Scientist: The binder covers a patch of strands, neighbouring loops and a little helix on an SRPBCC family protein from Actinomycetes.

The target is: MVLTSLAEVERAIRAAWSPDTCDPVDLPDWSPANPARGQCGVTALVLRELVGGELLLGPVLRRDGTRQGVHYWNRLDGGIEVDLTREQFSADEIVQEPVVVDPPPGAPARLREQYLLLRGRVHHALGIAETSAS

The starting minibinder, 63 residues long, is: PKYLTPEEVKKLSQDELVDFILENVEPYLKEGDTFDAFKFLAHYSKYLTNESFEKVLQDIYSR

Structure prediction before any mutation:
């Protein structure tokens, strides 16, 4: 009997995104129409905590060759990639080939408040704090 | 880690900016925290040539 499916985890994460979980540098581009904007780092960390696997990082370039930044997502055991936040990018923003990265020893340094808020919302929605350890 | 203003960054050569980034990510690397190290690199990505960005990325990853 599985308490939580991947689909339920994905749904909980998407419902939890807000300006308060967004990377502050991305806030000018965040909107209800693009709630994934600025969420990739914290989302990848919370997803990995819940379902395991590896963290991926890929540089992001614009079509003119200038750098936009970096993108984080997940590779599950068995090699399946899960990228809940890929939709944040316009057609002008091209995610490059990833490398595997290691997680922080706890909450991330820069996005600590955003991470803890997202994690708390997702755990509440999934009932984790009361019924199971993940 | 120490952050530079855009004005301070623009005064640095590419090699100087690379050295600055590598110096400041060292504490993260000592703890095996490449997530935060790459986040620090990403903060400066728009000031880096592709060559310099890849140089830092490969240096961090090879550790």
């Amino acid at each position: 009997m599985v308490l939580t499916s991947l689909a339920e985890v994905e749904r909980a994460i998407r419902a939890a995104w807000s300006p308060d979980t967004c990377d502050p540098v991305d806030l000018p581009d965040w909107s209800p129409a693009n709630p994934a904007r600025g969420q990739c780092g914290v989302t990848a960390l919370v997803l990995r905590e819940l379902v395991g696997g590896e963290l991926l990082l890929g540089p992001v370039l614009r079509r003119d060759g200038t750098r936009q930044g970096v993108h984080y997502w997940n590779r599950l055991d068995g090699g399946i990639e899960v990228d809940l936040t890929r939709e944040q990018f316009s057609a002008d923003e091209i995610v490059q080939e990833p490398v595997v990265v290691d997680p922080p020893p706890g909450a991330p340094a820069r996005l600590r408040e955003q991470y803890l808020l997202l994690r708390g919302r997702v755990h509440h929605a999934l009932g984790i704090a009361e019924t199971s350890a993940s | 880690p120490k952050y530079l203003t855009p004005e301070e960054v623009k005064k640095l050569s590419q090699d100087e900016l690379v050295d600055f980034i590598l110096e400041n990510v060292e504490p993260y690397l000592k703890e095996g925290d490449t997530f935060d190290a790459f986040k620090f690199l990403a903060h400066y990505s728009k000031y880096l040539t592709n060559e310099s960005f890849e140089k830092v990325l490969q240096d961090i990853y090879s550790r």

Colleague: The structures and outcomes here are all computed predictions, judged at the interface, rather than measurements.

Scientist: Take tyrosine in place of Thr34, in binder helix 3. Threonine hydrogen-bonds to the backbone of target Asp102 through both backbone and side chain. Is predicted binding stronger or weaker?

Colleague: Weaker, so threonine stays. The new contacts are uncertain, but tyrosine's hydroxyl probably sits too far out to keep the side-chain bond.

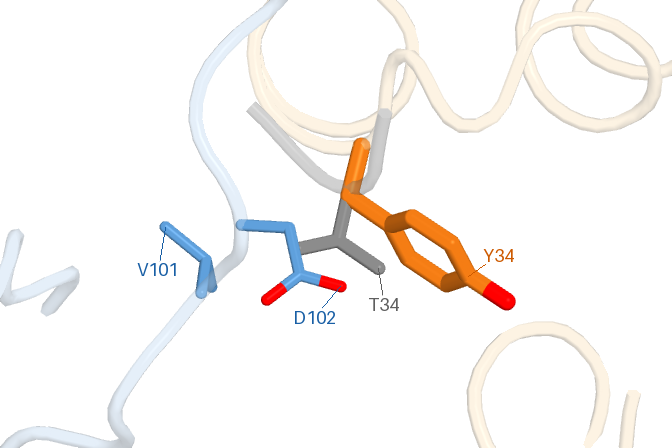
Tyrosine (orange) in place of Thr34 (gray), with target Val101 and Asp102 in blue. Each close-up shows one of several predicted models, with close polar atoms joined by dashes; the text goes by what most predictions agree on, which may be fewer bonds.

Scientist: Binder Tyr61, in helix 4, rests against target Val99. Tell me whether phenylalanine in its place affects binding.

Colleague: It seems to: predicted binding weakens, and the swap is dropped. Only a hydroxyl is removed, and without a reliable pose the contacts don't explain the loss.

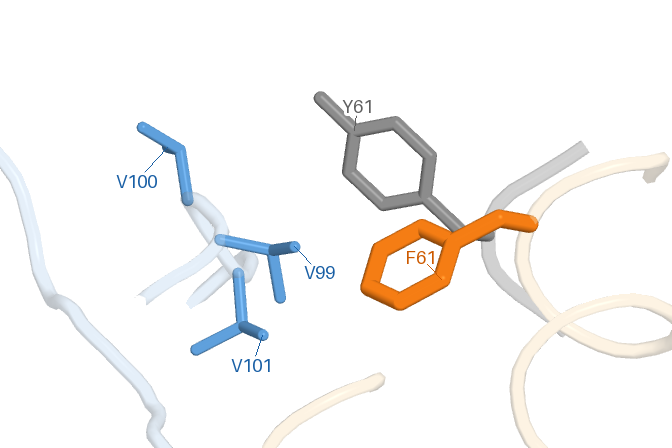
Phenylalanine in place of Tyr61, with target Val99, Val100 and Val101.

Scientist: Binder Phe35, in helix 3, nestles among target Gly41, Leu45, Tyr72, Pro103, Pro104 and Pro108, its backbone hydrogen-bonding to Tyr72 and Asp102. What's the likely effect of arginine in its place?

Colleague: Likely a large loss in binding. The pose is unsettled, but burying a charge in that greasy pocket is presumably costly.

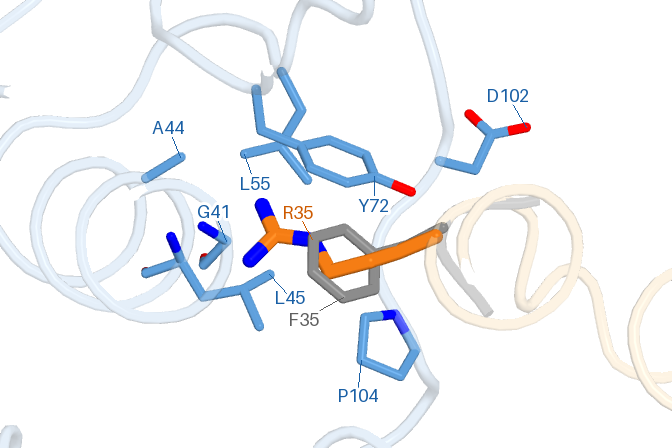
Arginine in place of Phe35, laid onto the earlier pose, with target Leu45, Tyr72 and Pro104.

Scientist: Binder Glu31, in helix 2, only grazes target Pro105. Is it correct that glycine in its place outperforms the best design so far, still the starting one?

Colleague: No, it is predicted to underperform by far, with no dependable pose. So faint a contact hardly explains that; glycine may loosen the helix.

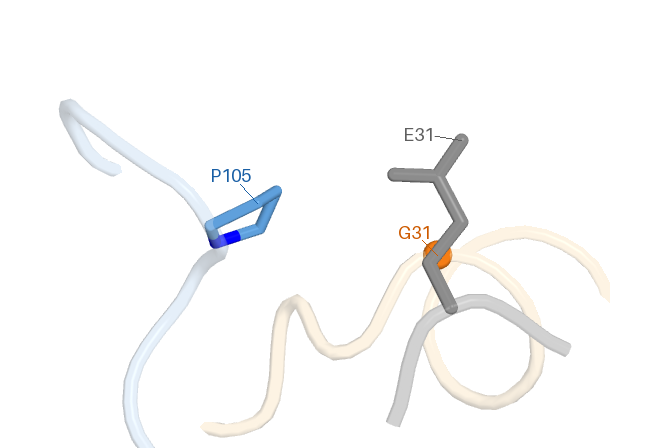
Glycine in place of Glu31, overlaid on the earlier pose, with target Pro105.

Scientist: Would tryptophan in place of Tyr3, a binder loop residue just brushing target Arg110, leave it binding any differently?

Colleague: Yes, far more weakly in the prediction, so tyrosine stays. The placement is unclear, and so is the cause, though the bigger ring may fit poorly.

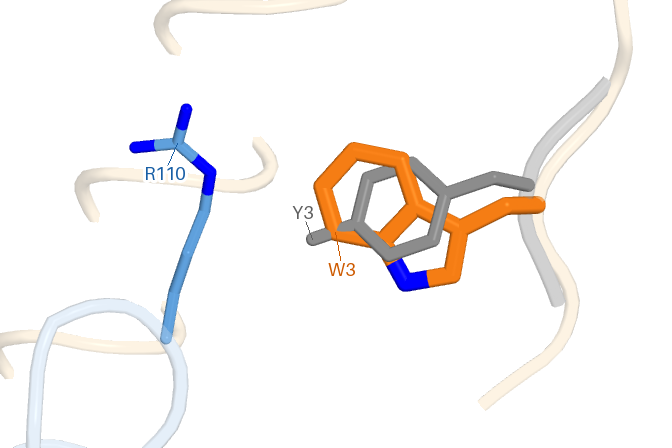
Tryptophan in place of Tyr3, on the earlier pose, with target Arg110.

Scientist: Now glycine in place of Phe35, the binder's ring in the pocket by target Leu45 and Tyr72. Stronger or weaker?

Colleague: Far weaker, as modelled, with no trustworthy pose. Glycine adds no charge, which suggests that losing the ring is damaging in itself.

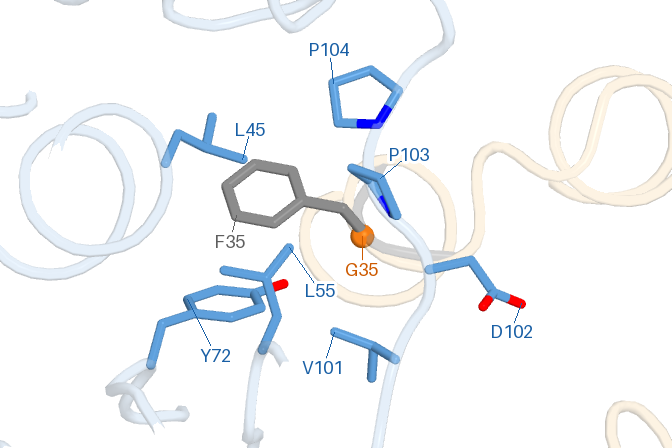
Glycine in place of Phe35, on the earlier pose, with target Leu45, Tyr72 and Pro103.

Scientist: One design has asparagine in place of Ser45, in helix 3, and tyrosine in place of Leu57, in helix 4. The serine leans on target Arg67; the leucine scarcely reaches the target's own Leu57. Tell me whether the pair affects binding.

Colleague: It seems to: predicted binding improves greatly, making this the best design so far. Asn45 still leans on target Arg67 and hydrogen-bonds to the backbones of Arg67 and Gln68. Tyr57 covers target Leu57, Pro59 and Val99, while binder Phe35 loses target Pro103. Both larger side chains plausibly close gaps, but neither can take the credit alone.

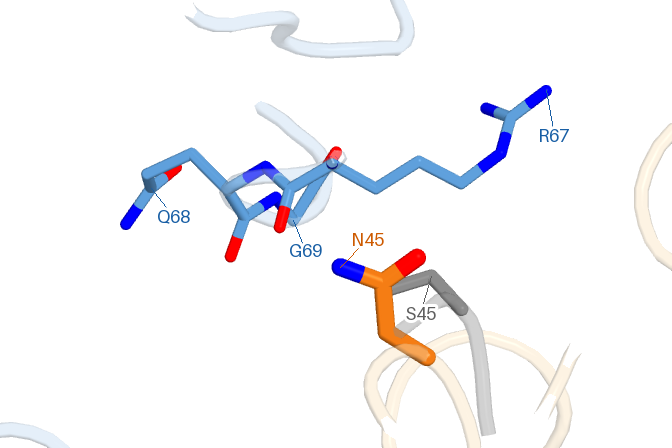
Asparagine in place of Ser45, with target Arg67, Gln68 and Gly69.

Scientist: On that design, what's the likely effect of tyrosine in place of Phe38 with aspartate in place of Phe53? Phe38, in helix 3, lies on target Leu57, Val99 and Val101; Phe53, in helix 4, meets target Arg67.

Colleague: Likely a large loss in binding, so neither is kept. The contacts are uncertain. A hydroxyl may suit that nonpolar patch poorly, and aspartate gives up a ring's packing; either could be responsible.

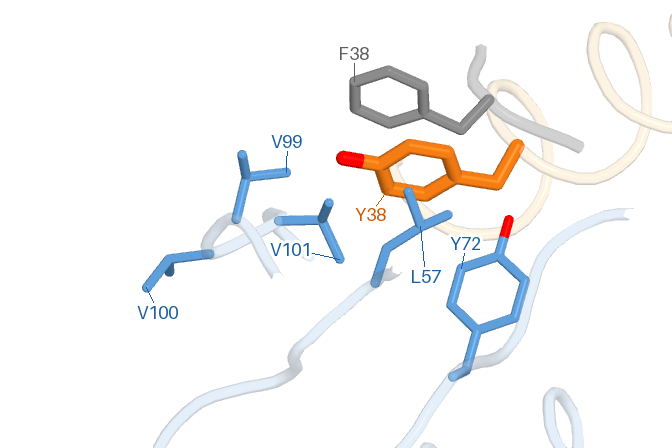
Tyrosine in place of Phe38, on the earlier pose, with target Leu57, Val99 and Val101.

Scientist: Is it correct that lysine in place of Tyr61, the binder residue against target Val99, outperforms the best design so far?

Colleague: Yes, it is predicted to, and lysine is carried forward. It still touches Val99. Elsewhere, target Arg67 gains hydrogen bonds from binder Asn45 and the backbone of binder Leu48, so the benefit may come indirectly, from a shift in seating.

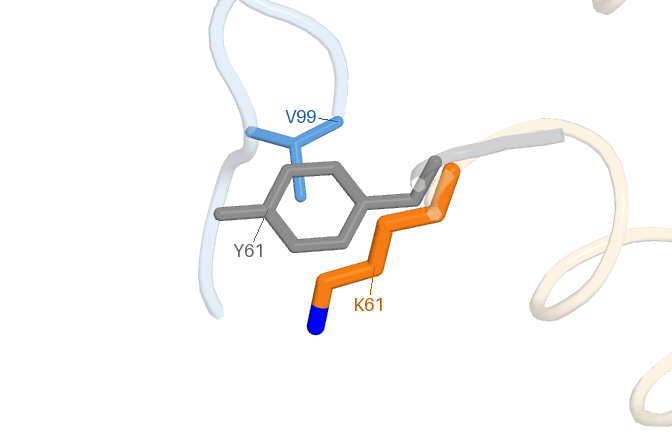
Lysine in place of Tyr61, with target Val99.

Scientist: Consider leucine in place of Phe35, whose ring sits among target Gly41, Leu45, Tyr72, Pro104 and Pro108. Stronger or weaker?

Colleague: Far weaker by prediction, with the pose in doubt, so phenylalanine stays. Alongside arginine and glycine, this suggests the pocket needs a large, flat ring as well as greasiness.

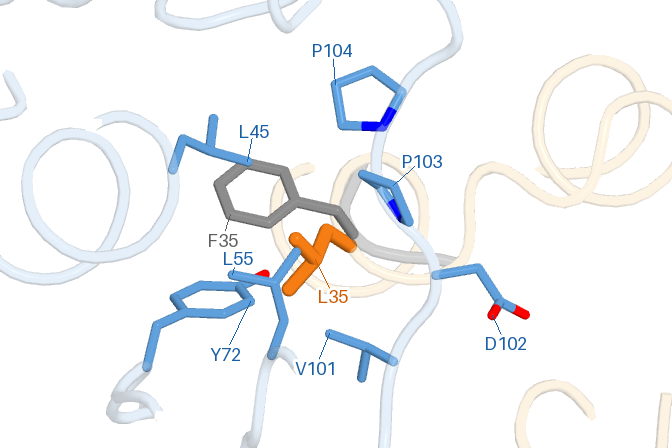
Leucine in place of Phe35, on the earlier pose, with target Leu45, Tyr72 and Pro104.

Scientist: Binder Lys39, in helix 3, forms a salt bridge with target Asp23, touches Leu111 and hydrogen-bonds through its backbone to Tyr72. Tell me whether histidine in its place affects binding.

Colleague: It doesn't appear to in the prediction, so it isn't adopted. Histidine loses the salt bridge but contacts and hydrogen-bonds to target Arg110, while binder Phe35 picks up target Val101 and Pro103. The gains and loss may cancel.

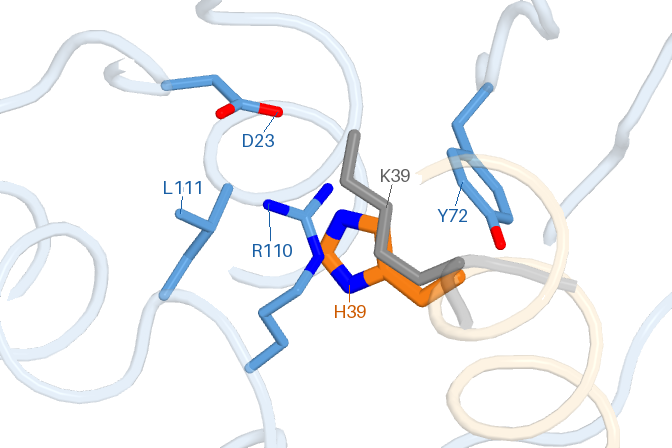
Histidine in place of Lys39, with target Asp23, Arg110 and Leu111.

Scientist: What's the likely effect of isoleucine in place of Ala42 with aspartate in place of Leu48? The alanine, in helix 3, sits against target Val70; the leucine, in a loop, hydrogen-bonds through its backbone to target Arg67.

Colleague: Likely a large loss in binding, and both are dropped. No reliable pose emerges. Isoleucine may crowd Val70, but its effect can't be separated from aspartate's.

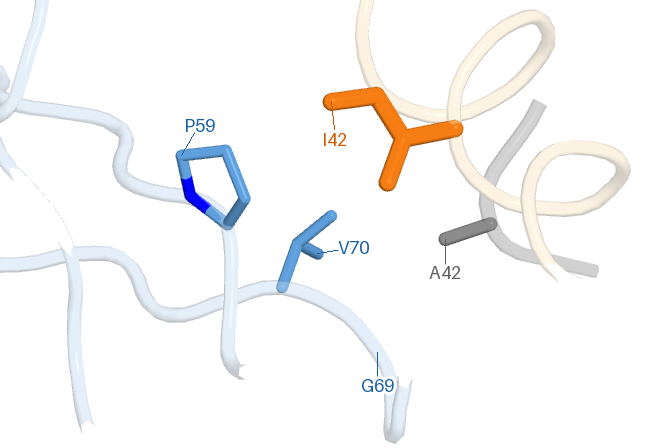
Isoleucine in place of Ala42, with target Pro59, Gly69 and Val70.

Scientist: Would serine in place of Lys39, which pairs with target Asp23 and touches Leu111, leave the design binding any differently?

Colleague: Yes, more strongly as computed, giving a new best design so far. Serine gives up both contacts, keeps the backbone bond to target Tyr72, and hydrogen-bonds to target Arg110 through both side chain and backbone. Binder Phe35 regains target Pro103, and binder Phe53 reaches target Val70. Histidine also bonds to Arg110, so serine's advantage may be its smallness, letting the arginine reach the backbone.

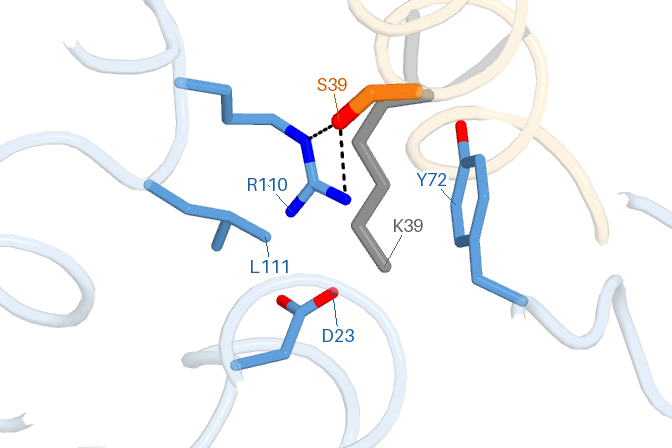
Serine in place of Lys39, with target Asp23, Tyr72 and Arg110.

Scientist: Take serine in place of Thr34, with its hydrogen bonds to the backbone of target Asp102. Stronger or weaker?

Colleague: Neither; predicted binding is about equal, and threonine stays. Serine makes the same bonds. Given the tyrosine result, a hydroxyl close to the backbone seems to matter more than threonine's methyl.

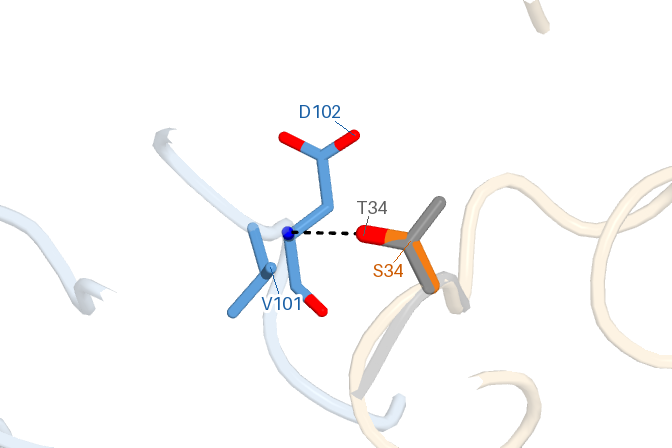
Serine in place of Thr34, with target Val101 and Asp102.

Scientist: Binder His43, in helix 3, lies against target Val25 and Arg110. Tell me whether aspartate in its place affects binding.

Colleague: It seems to: modelled binding weakens, so histidine stays. Aspartate forms a salt bridge with Arg110 but loses Val25, and Arg110 loses its hydrogen bonds with binder Ser39 and its contact with binder Tyr3. Ser39 gains a bond to target Tyr72, but the disrupted network apparently counts for more.

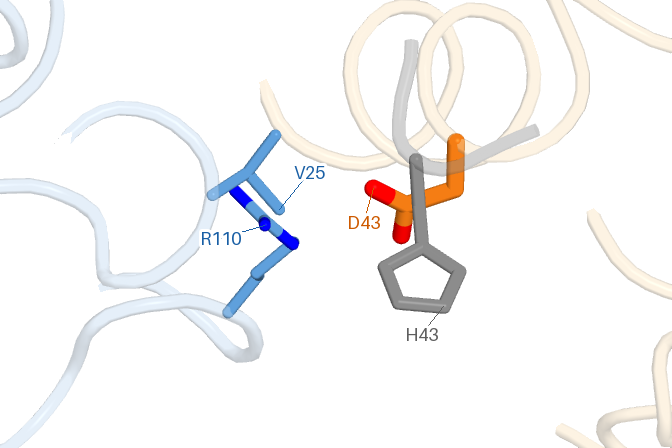
Aspartate in place of His43, with target Val25 and Arg110.

Scientist: What's the likely effect of methionine in place of Asn45, the binder residue hydrogen-bonded to target Arg67 and Gln68?

Colleague: Likely a loss in binding. Methionine rests on target Arg67 and Gly69 without those bonds, and binder Leu48 loses its bond to Arg67 too. Packing alone seems a poor substitute.

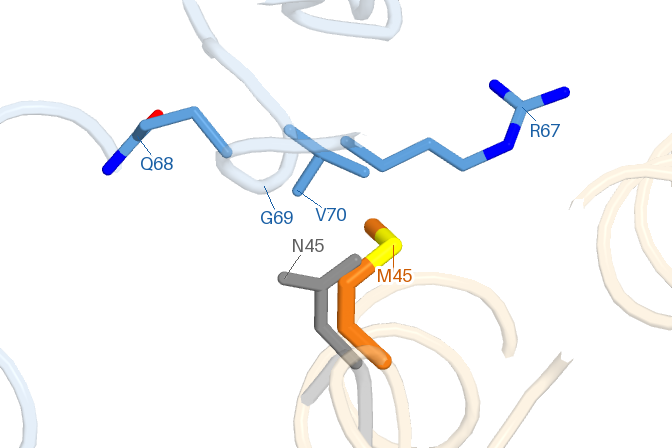
Methionine in place of Asn45, with target Arg67, Gln68 and Gly69.

Scientist: Which design comes out best overall?

Colleague: The one carrying Ser39, Asn45, Tyr57 and Lys61, predicted to bind far better than the start, with a confidently modelled interface.

Its sequence is: PKYLTPEEVKKLSQDELVDFILENVEPYLKEGDTFDAFSFLAHYNKYLTNESFEKVYQDIKSR

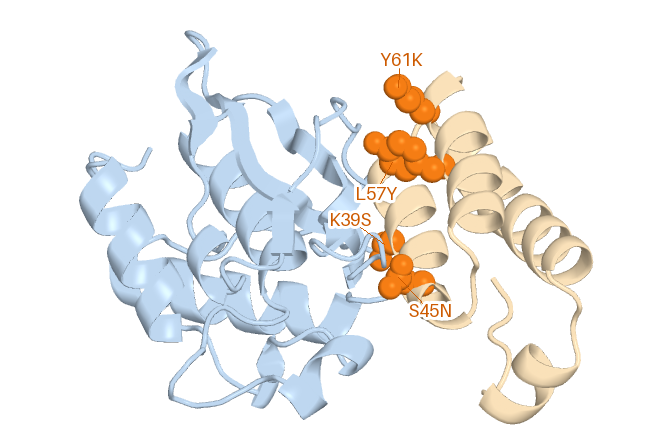
The final complex, with the target pale blue, the binder pale orange and side chains that differ from the start as orange spheres.

Scientist: So what does this target want from a binder?

Colleague: The predictions favor phenylalanine at binder position 35, filling the pocket by target Leu45 and Tyr72, with threonine or serine at 34 bonding to target Asp102's backbone. Around target Arg110, they favor serine at 39 and histidine at 43. Asparagine at 45 bonds to target Arg67 and Gln68, while binder Phe38, Tyr57 and Lys61 cover the nonpolar strand surface around target Leu57 and Val99.

They argue against arginine, glycine or leucine at binder position 35, tyrosine at 34, aspartate at 43, methionine at 45 and phenylalanine at 61. Even at the rim, glycine at 31 and tryptophan at 3 look costly. Tyrosine at 38 with aspartate at 53, and isoleucine at 42 with aspartate at 48, are disfavored as pairs, with their separate effects unknown.